The target is a bacterial cupin domain-containing protein.

Target sequence: MSERDVFPDFIRALPMVDSPLASLRGWMLQTGQALAMFYEIPDGVDVPEHAHGAQWGVVLEGSIDFTIGGETRTYGRGDAYFVPDDVAHSAVIHPGYVGIDVFADADRYRPREED

Starting nanobody, numbered sequentially along the chain: EVQLQASGGGLVQAGGSLRLSCAASGRSISDYAMAWFRQAPGKEREFVTAIGSSGRETSYTDSVKGRFTISRDNAKNTVYLEMNSLKPEDTAVYYCATGETTNIFSLRKPEDIDYWGQGTQVTVSS

The predicted pose of the binder on its target:
């Protein structure tokens, strides 16, 4: 039986990101120097092209088609990806994705208000 | 609630530049993502660009990449759109826009917008 959540309760107790995607869950660990996001995206999502400070991440379950600087690669369980500072990128996140992203912009996201 | 006033439009020759401003009043925009949309004659409003609350995260529609730059000055409660290498197809009324969100991807479609500014006309002649 493998129905356990990938993230344990203490991660799930972190503040959640404010997202327009109702099924997306993202728990936030913010420091003065970086932001770690713990994502569950059961329905998948297409992420439009954008840019920001550097981002590193790892796929824990599922897969993502990541276009970084115009090159598209598919990342699956155990694969890591790196988006250099201010490089334009987009993604197709497939259903069932679970992963961790770390952003050099520590204030990239803010938690849901009044939560 | 929030009032948005776009300004800085005008008539410019192709290849020229303009800088649009969007002054907000009624509340601080420092916690919200902001966007620019435009509406050409006979067309629906379309997304141009958006910027996150800190000013670090940006997204642009393909037709303006490399030519337009969005920025913000939270101390002045103002968002800017620097438009360079203007083309006749950039002719439109430009609107600043926002919602109750910190997420730039929540501002991609007109129906996602909670607050619109009054537009400013940009006309690019050949």
């Amino acid at each position: 039986m493998s129905e356990r959540d990938v993230f344990p309760d203490f991660i799930r107790a972190l503040p959640m990101v404010d997202s327009p995607l109702a099924s997306l869950r993202g728990w936030m660990l913010q420091t003065g120097q970086a932001l770690a996001m713990f994502y569950e995206i059961p329905d998948g999502v297409d992420v439009p092209e954008h840019a920001h400070g550097a981002q590193w991440g790892v796929v824990l379950e599922g897969s993502i088609d990541f276009t970084i600087g115009g090159e598209t690669r598919t990342y699956g369980r155990g694969d890591a990806y790196f988006v250099p500072d201010d490089v334009a990128h987009s993604a197709v996140i497939h259903p069932g994705y679970v992963g961790i992203d770390v952003f050099a912009d520590a204030d990239r996201y803010r938690p849901r208000e009044e939560d | 609630e929030v009032q948005l006033q776009a300004s800085g439009g005008g008539l410019v020759q192709a290849g020229g530049s303009l800088r649009l401003s969007c002054a907000a009043s009624g509340r601080s925009i420092s916690d919200y993502a902001m966007a620019w949309f435009r509406q050409a004659p006979g067309k629906e409003r379309e997304f141009v660009t958006a910027i996150g609350s800190s000013g670090r995260e940006t997204s642009y529609t393909d037709s303006v990449k490399g030519r337009f730059t969005i920025s913000r000055d939270n101390a002045k409660n103002t968002v800017y759109l620097e438009m360079n290498s203007l083309k006749p197809e950039d002719t439109a009324v430009y609107y600043c826009a926002t919602g109750e969100t910190t997420n730039i991807f929540s501002l991609r479609k007109p129906e996602d917008i909670d607050y619109w500014g009054q537009g400013t006309q940009v006309t690019v002649s050949s």

All structures and effects on binding below came from computational prediction, and none was measured.

## Mutant 1: positions 59 and 100

For the binder carrying S59->P + E100->S, predicted association with the target was disfavored relative to the starting design. In CDR2, S59 had hydrogen-bonded to the backbone of target E49 and rested against target H50, while E100 in CDR3 only grazed target D18. Proline cannot donate that bond, which may have mattered, but the mutant had no reliable pose to inspect.

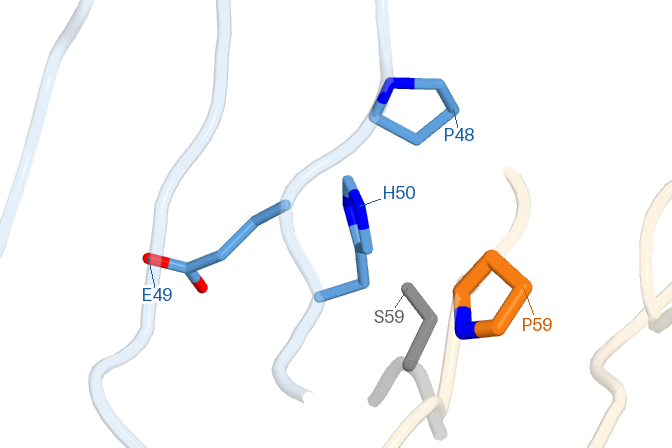
S59->P beside target P48, E49 and H50, with the old side chain gray, the new one orange and target residues blue. Each close-up shows one of several predicted models, with close polar atoms joined by dashes; a bond that most other predictions lack is treated as absent in the text.

## Mutant 2: position 31

Carrying D31->R, the binder was predicted to bind about as well as the current lead, still the starting design. This CDR1 replacement turned a salt bridge with target R110 into a close approach of positive charges. The contacts did not explain why that cost so little, and the replacement was not kept.

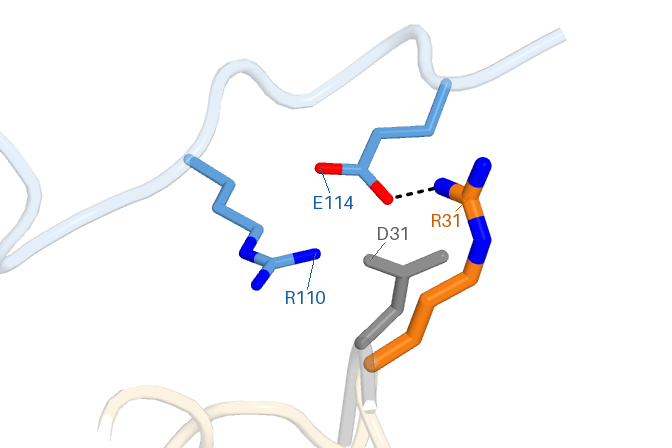
D31->R near target R110 and E114.

## Mutant 3: positions 58 and 104

Making T58->K + I104->L lowered predicted binding. Binder T58 had formed a backbone-to-backbone hydrogen bond with target A51, and I104 had brushed target H50. Lysine retains those backbone groups and leucine resembles isoleucine, so the old contacts offered no clear reason for the decline. The new pose was uncertain.

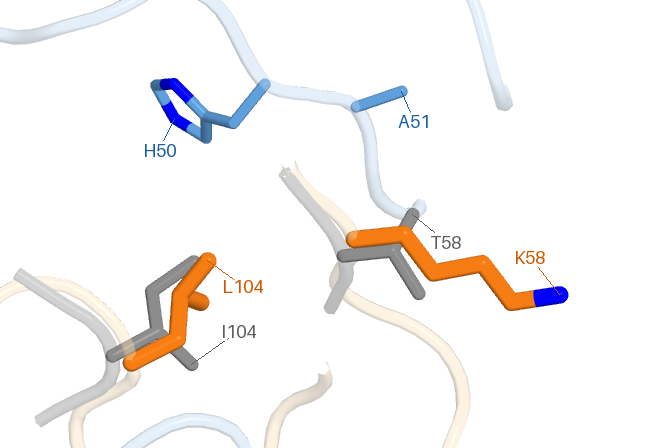
T58->K + I104->L near target H50 and A51.

## Mutant 4: position 57

With E57->R, modelled association was less favorable than for the current lead. The CDR2 glutamate had lain against target H50 and H52 and formed a salt bridge with target R108. No dependable pose emerged, but reversing the charge probably replaced that attraction with repulsion.

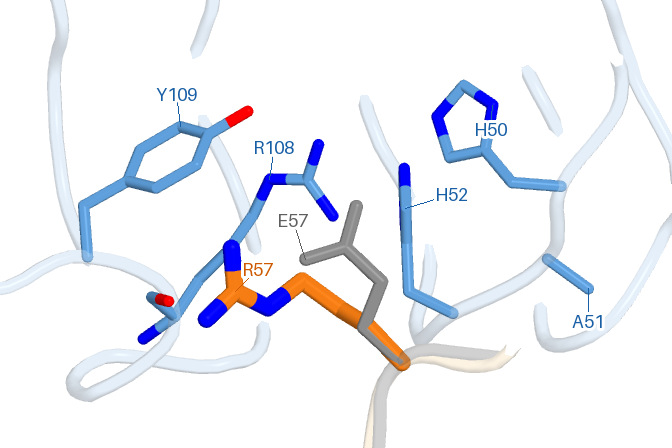
E57->R, overlaid on the earlier pose, near target H50, H52 and R108.

## Mutant 5: positions 103 and 108

Carrying N103->E + R108->N, the binder was expected to bind worse than the current lead. In CDR3, N103 had skimmed target D18, S19 and P20, and the binder's own R108 had leaned on target P48. An acid near target D18 or a shorter side chain near P48 could have been responsible, but the mutant could not be placed with confidence.

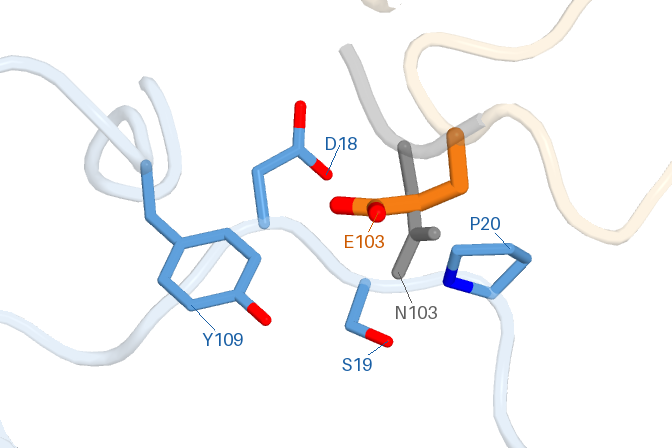
N103->E near target D18, S19, P20 and Y109.

## Mutant 6: positions 56, 57, 59 and 108

Introducing R56->Y + E57->Y + S59->L + R108->V reduced predicted binding. Binder R56 had formed salt bridges with target D85 and D105, E57 had paired with target R108, and S59 had bonded to the target E49 backbone. The new side chains could supply neither the charges nor serine's small hydroxyl, and valine offered less reach toward target P48. The pose was unresolved, and no single replacement could be blamed.

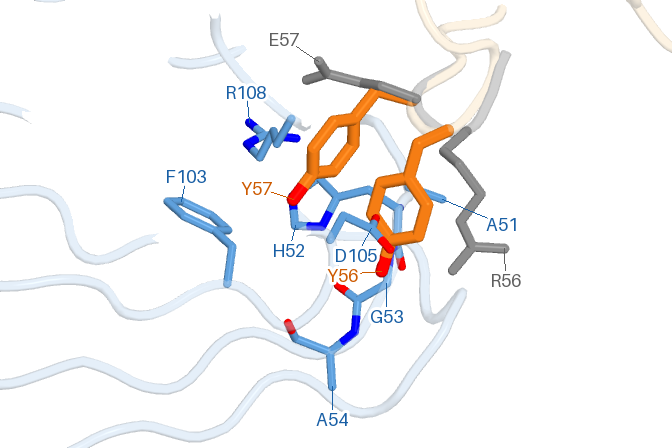
E57->Y + R56->Y, overlaid on the earlier pose, near target H52, D105 and R108.

## Mutant 7: positions 102 and 103

For the binder carrying T102->S + N103->M, computed association was favored over the current lead. Where T102 had simply rested on target R110, S102 hydrogen-bonded to target D18 through both backbone and side chain, bonded to the R110 backbone, and fitted against Y109 and R110. M103 turned a glancing contact into packing on target V17, S19, L24 and Y109, and binder T101 gained a bond to the D18 backbone.

A smaller hydroxyl residue beside a flexible hydrophobic one probably let CDR3 settle closer. Both replacements were carried forward.

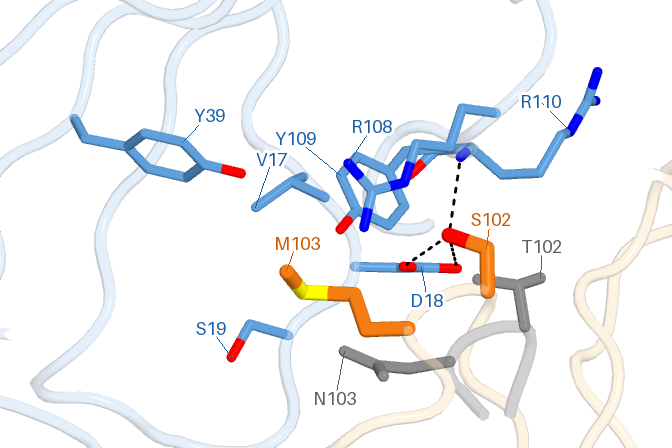
N103->M + T102->S among target V17, D18, S19, Y109 and R110.

## Mutant 8: position 53

Carrying S53->P, the binder was predicted to bind far better than the current lead. The CDR2 serine had made only slight contact with target D107 and R108. Proline packed against target R110, and the backbone of binder S30 hydrogen-bonded to that arginine. The compact ring may have both supported R110 and stiffened CDR2. This mutant became the current lead.

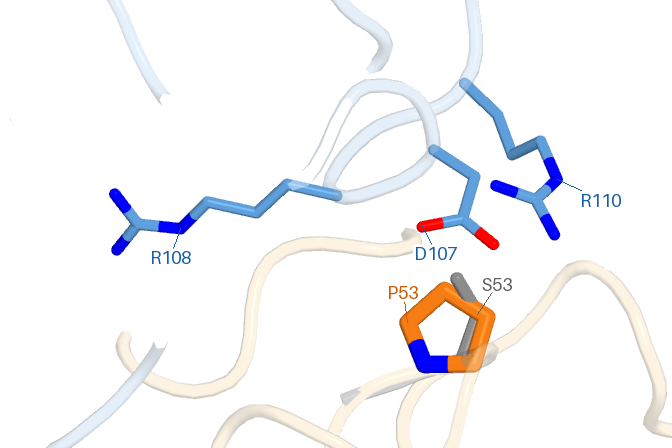
S53->P near target D107, R108 and R110.

## Mutant 9: positions 53, 54, 101 and 102

Making P53->Y + S54->K + T101->S + S102->F weakened modelled binding. Y53 still touched target R110 and bonded to the target D107 backbone, while K54 packed on D107. However, S101 and F102 lost the hydrogen bonds their predecessors had made to target D18, and F102 also lost the bond to the R110 backbone. Added packing apparently did not compensate for this polar network.

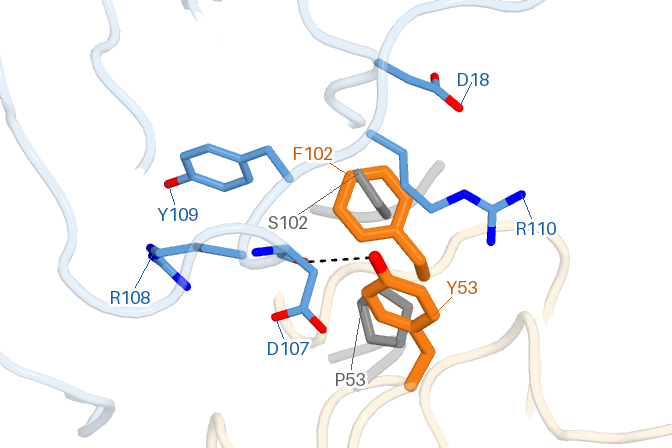
S102->F + P53->Y near target D18, D107, Y109 and R110.

## Mutant 10: positions 103 and 105

With M103->Y + F105->E, predicted association was strongly disfavored relative to the current lead. M103 had nestled against target V17, S19 and Y109, and F105 against target V47, P48 and H50. Rigid tyrosine may have fitted poorly, and glutamate would have put charge on a largely nonpolar surface. There was no trustworthy pose to check either idea.

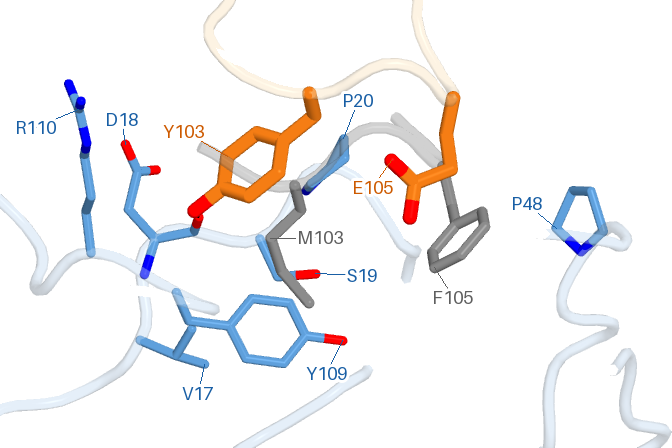
M103->Y + F105->E near target V17, S19, P48 and Y109.

## Mutant 11: positions 54 and 105

Carrying S54->T + F105->R, the binder was expected to bind far worse than the current lead, and its placement was uncertain. S54 had hardly met target D107, so losing the F105 ring was the likelier cause. Charges of both signs at binder position 105 had now accompanied large declines, although neither was tested alone.

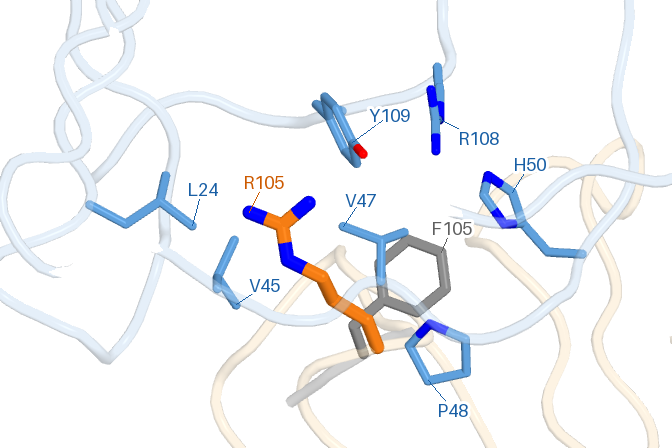
F105->R, overlaid on the earlier pose, near target V45, V47, P48 and H50.

## Mutant 12: positions 31, 99, 106 and 114

Introducing D31->R + G99->S + S106->G + D114->L raised predicted binding. R31 gave up aspartate's salt bridge with target R110 but still packed against it, formed a salt bridge with target E113 and hydrogen-bonded to the target P111 backbone. G106 loosened its contact with target P20, while binder M103 gained P20 and F105 moved from target V47 toward P20 and L21. Binder positions 99 and 114 made no persistent contact, and S30 and T101 each gave up a hydrogen bond.

D31->R had been roughly neutral in mutant 2, so any benefit probably depended on the surrounding changes. All four replacements were kept, with no way to divide the credit.

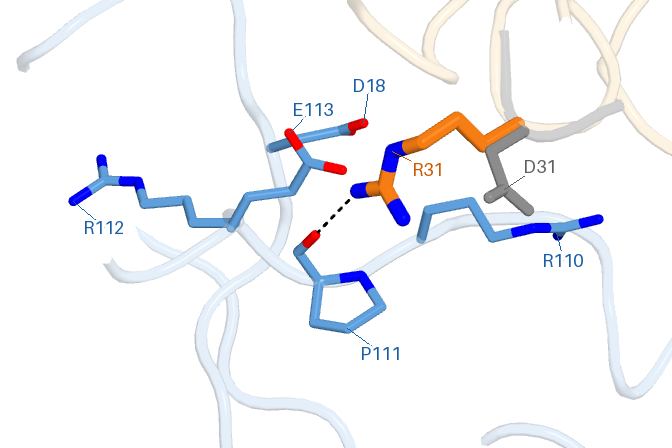
D31->R near target R110, P111 and E113.

## Mutant 13: position 102

For the binder carrying S102->D, computed association was much less favorable than for the current lead. Aspartate kept the contact with target Y109 and the bond to the target R110 backbone, but lost the hydrogen bonds to target D18. Binder T101 also let go of D18, and P53 of R110. Repulsion between the aspartates plausibly disturbed the whole area.

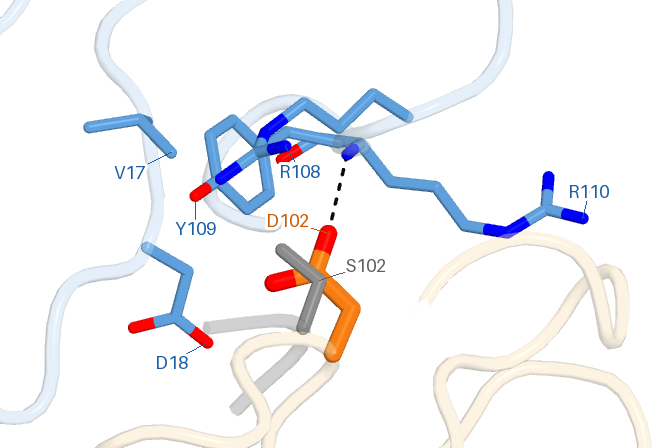
S102->D near target D18, Y109 and R110.

## Mutant 14: positions 31 and 53

Carrying R31->W + P53->A, the binder was predicted to bind far worse than the current lead. W31 lay against target R110 but lacked arginine's links to target P111 and E113. A53 made no lasting contact, presumably being too small to reach R110 as proline had. Either loss could have contributed.

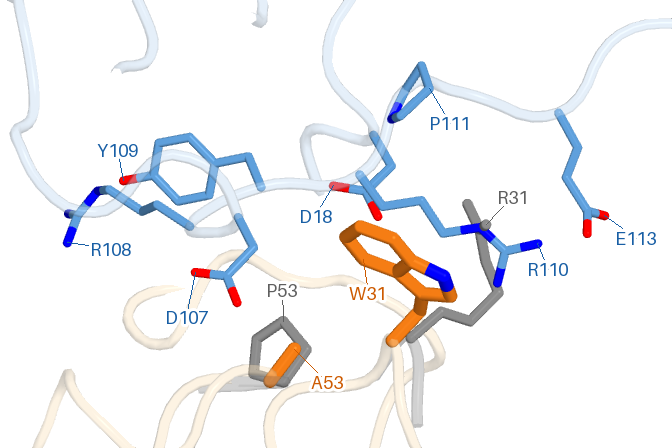
R31->W + P53->A near target R110, P111 and E113.

## Mutant 15: positions 53 and 57

Making P53->Y + E57->D sharply lowered modelled binding. Y53 bonded to the target D107 backbone and spread over D107, Y109 and R110, but binder R31 lost its bond to target P111 and sat near the like charge of R110. The shorter D57 kept its salt bridge with target R108 yet no longer packed on H50. Extra bulk, reduced reach or both may have shifted the fit.

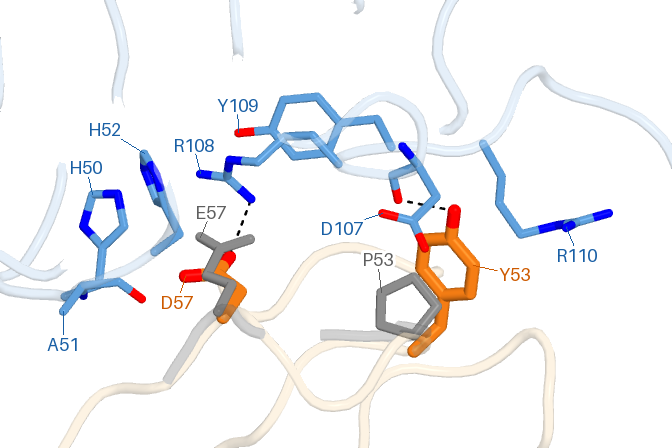
E57->D + P53->Y near target H50, H52, D107, R108 and R110.

## Mutant 16: position 57

With E57->H, predicted association was strongly disfavored relative to the current lead. Histidine retained the packing on target H50 and H52, but the salt bridge with target R108 gave way to packing and a hydrogen bond. Binder F105 also slid from target P20 and L21 toward V47, P48 and H50. Together with mutant 4, this suggested that the negative charge mattered.

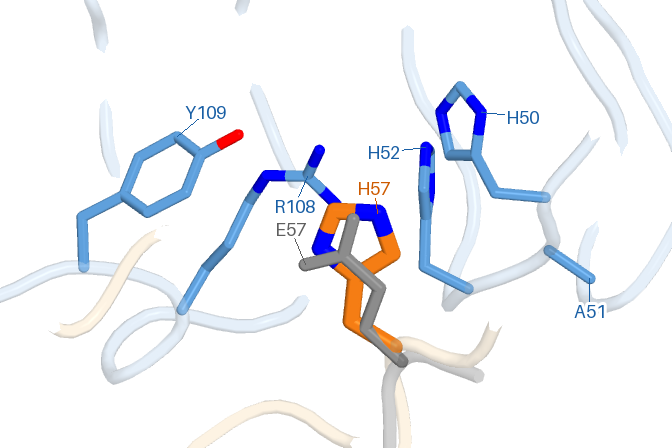
E57->H near target H50, H52 and R108.

## Mutant 17: position 31

Carrying R31->F, the binder was expected to bind worse than the current lead. Phenylalanine rested on target R110 but lost the salt bridge with E113 and the bond to the P111 backbone, and binder P53 came away from R110. As with tryptophan, an aromatic ring seemed unable to replace arginine's polar contacts.

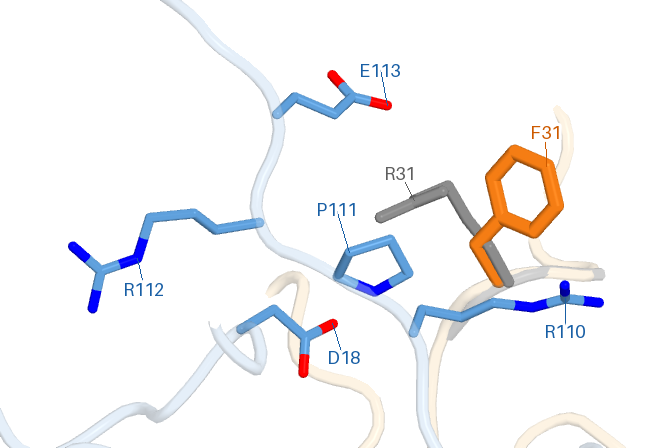
R31->F near target R110, P111 and E113.

## What the predictions favored

The best design was mutant 12, which carried D31->R + S53->P + G99->S + T102->S + N103->M + S106->G + D114->L. It had a confidently modelled interface and was predicted to bind far better than the starting nanobody.

Final sequence: EVQLQASGGGLVQAGGSLRLSCAASGRSISRYAMAWFRQAPGKEREFVTAIGPSGRETSYTDSVKGRFTISRDNAKNTVYLEMNSLKPEDTAVYYCATSETSMIFGLRKPEDILYWGQGTQVTVSS

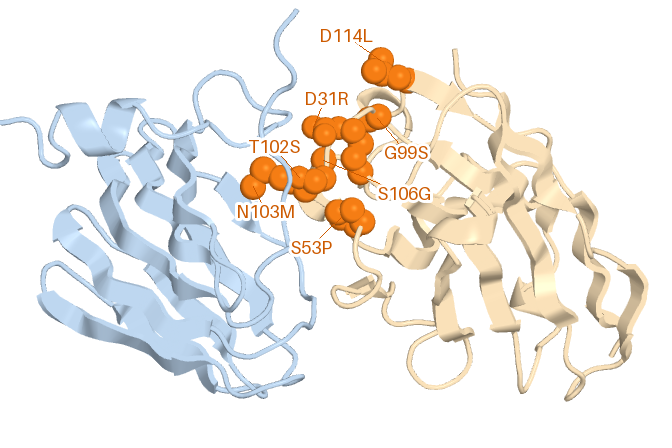
The whole final complex, with the target pale blue, the binder pale orange and side chains that differ from the start as orange spheres.

In CDR3, the predictions favored a small, neutral hydroxyl at binder position 102, bonding to target D18 and the R110 backbone with support from T101. Beside it they favored hydrophobic side chains: M103 against target V17, S19, P20 and Y109, and F105 against target P20, L21, L24 and V45.

In CDR2, they favored compact proline at position 53 against target R110, and glutamate at 57 to reach target H50, H52 and R108. The best design also kept binder R56 paired with target D85 and D105, T58 bonded to target A51, and S59 and framework K65 engaged with target E49, though none of these was tested alone. In CDR1, arginine at 31 was favored once it could reach target P111 and E113.

The clearest things to avoid were an acid at binder position 102, loss of the acid at 57, and an aromatic in place of R31. Combined replacements also argued, less directly, against charge at 105 and tyrosine or alanine at 53.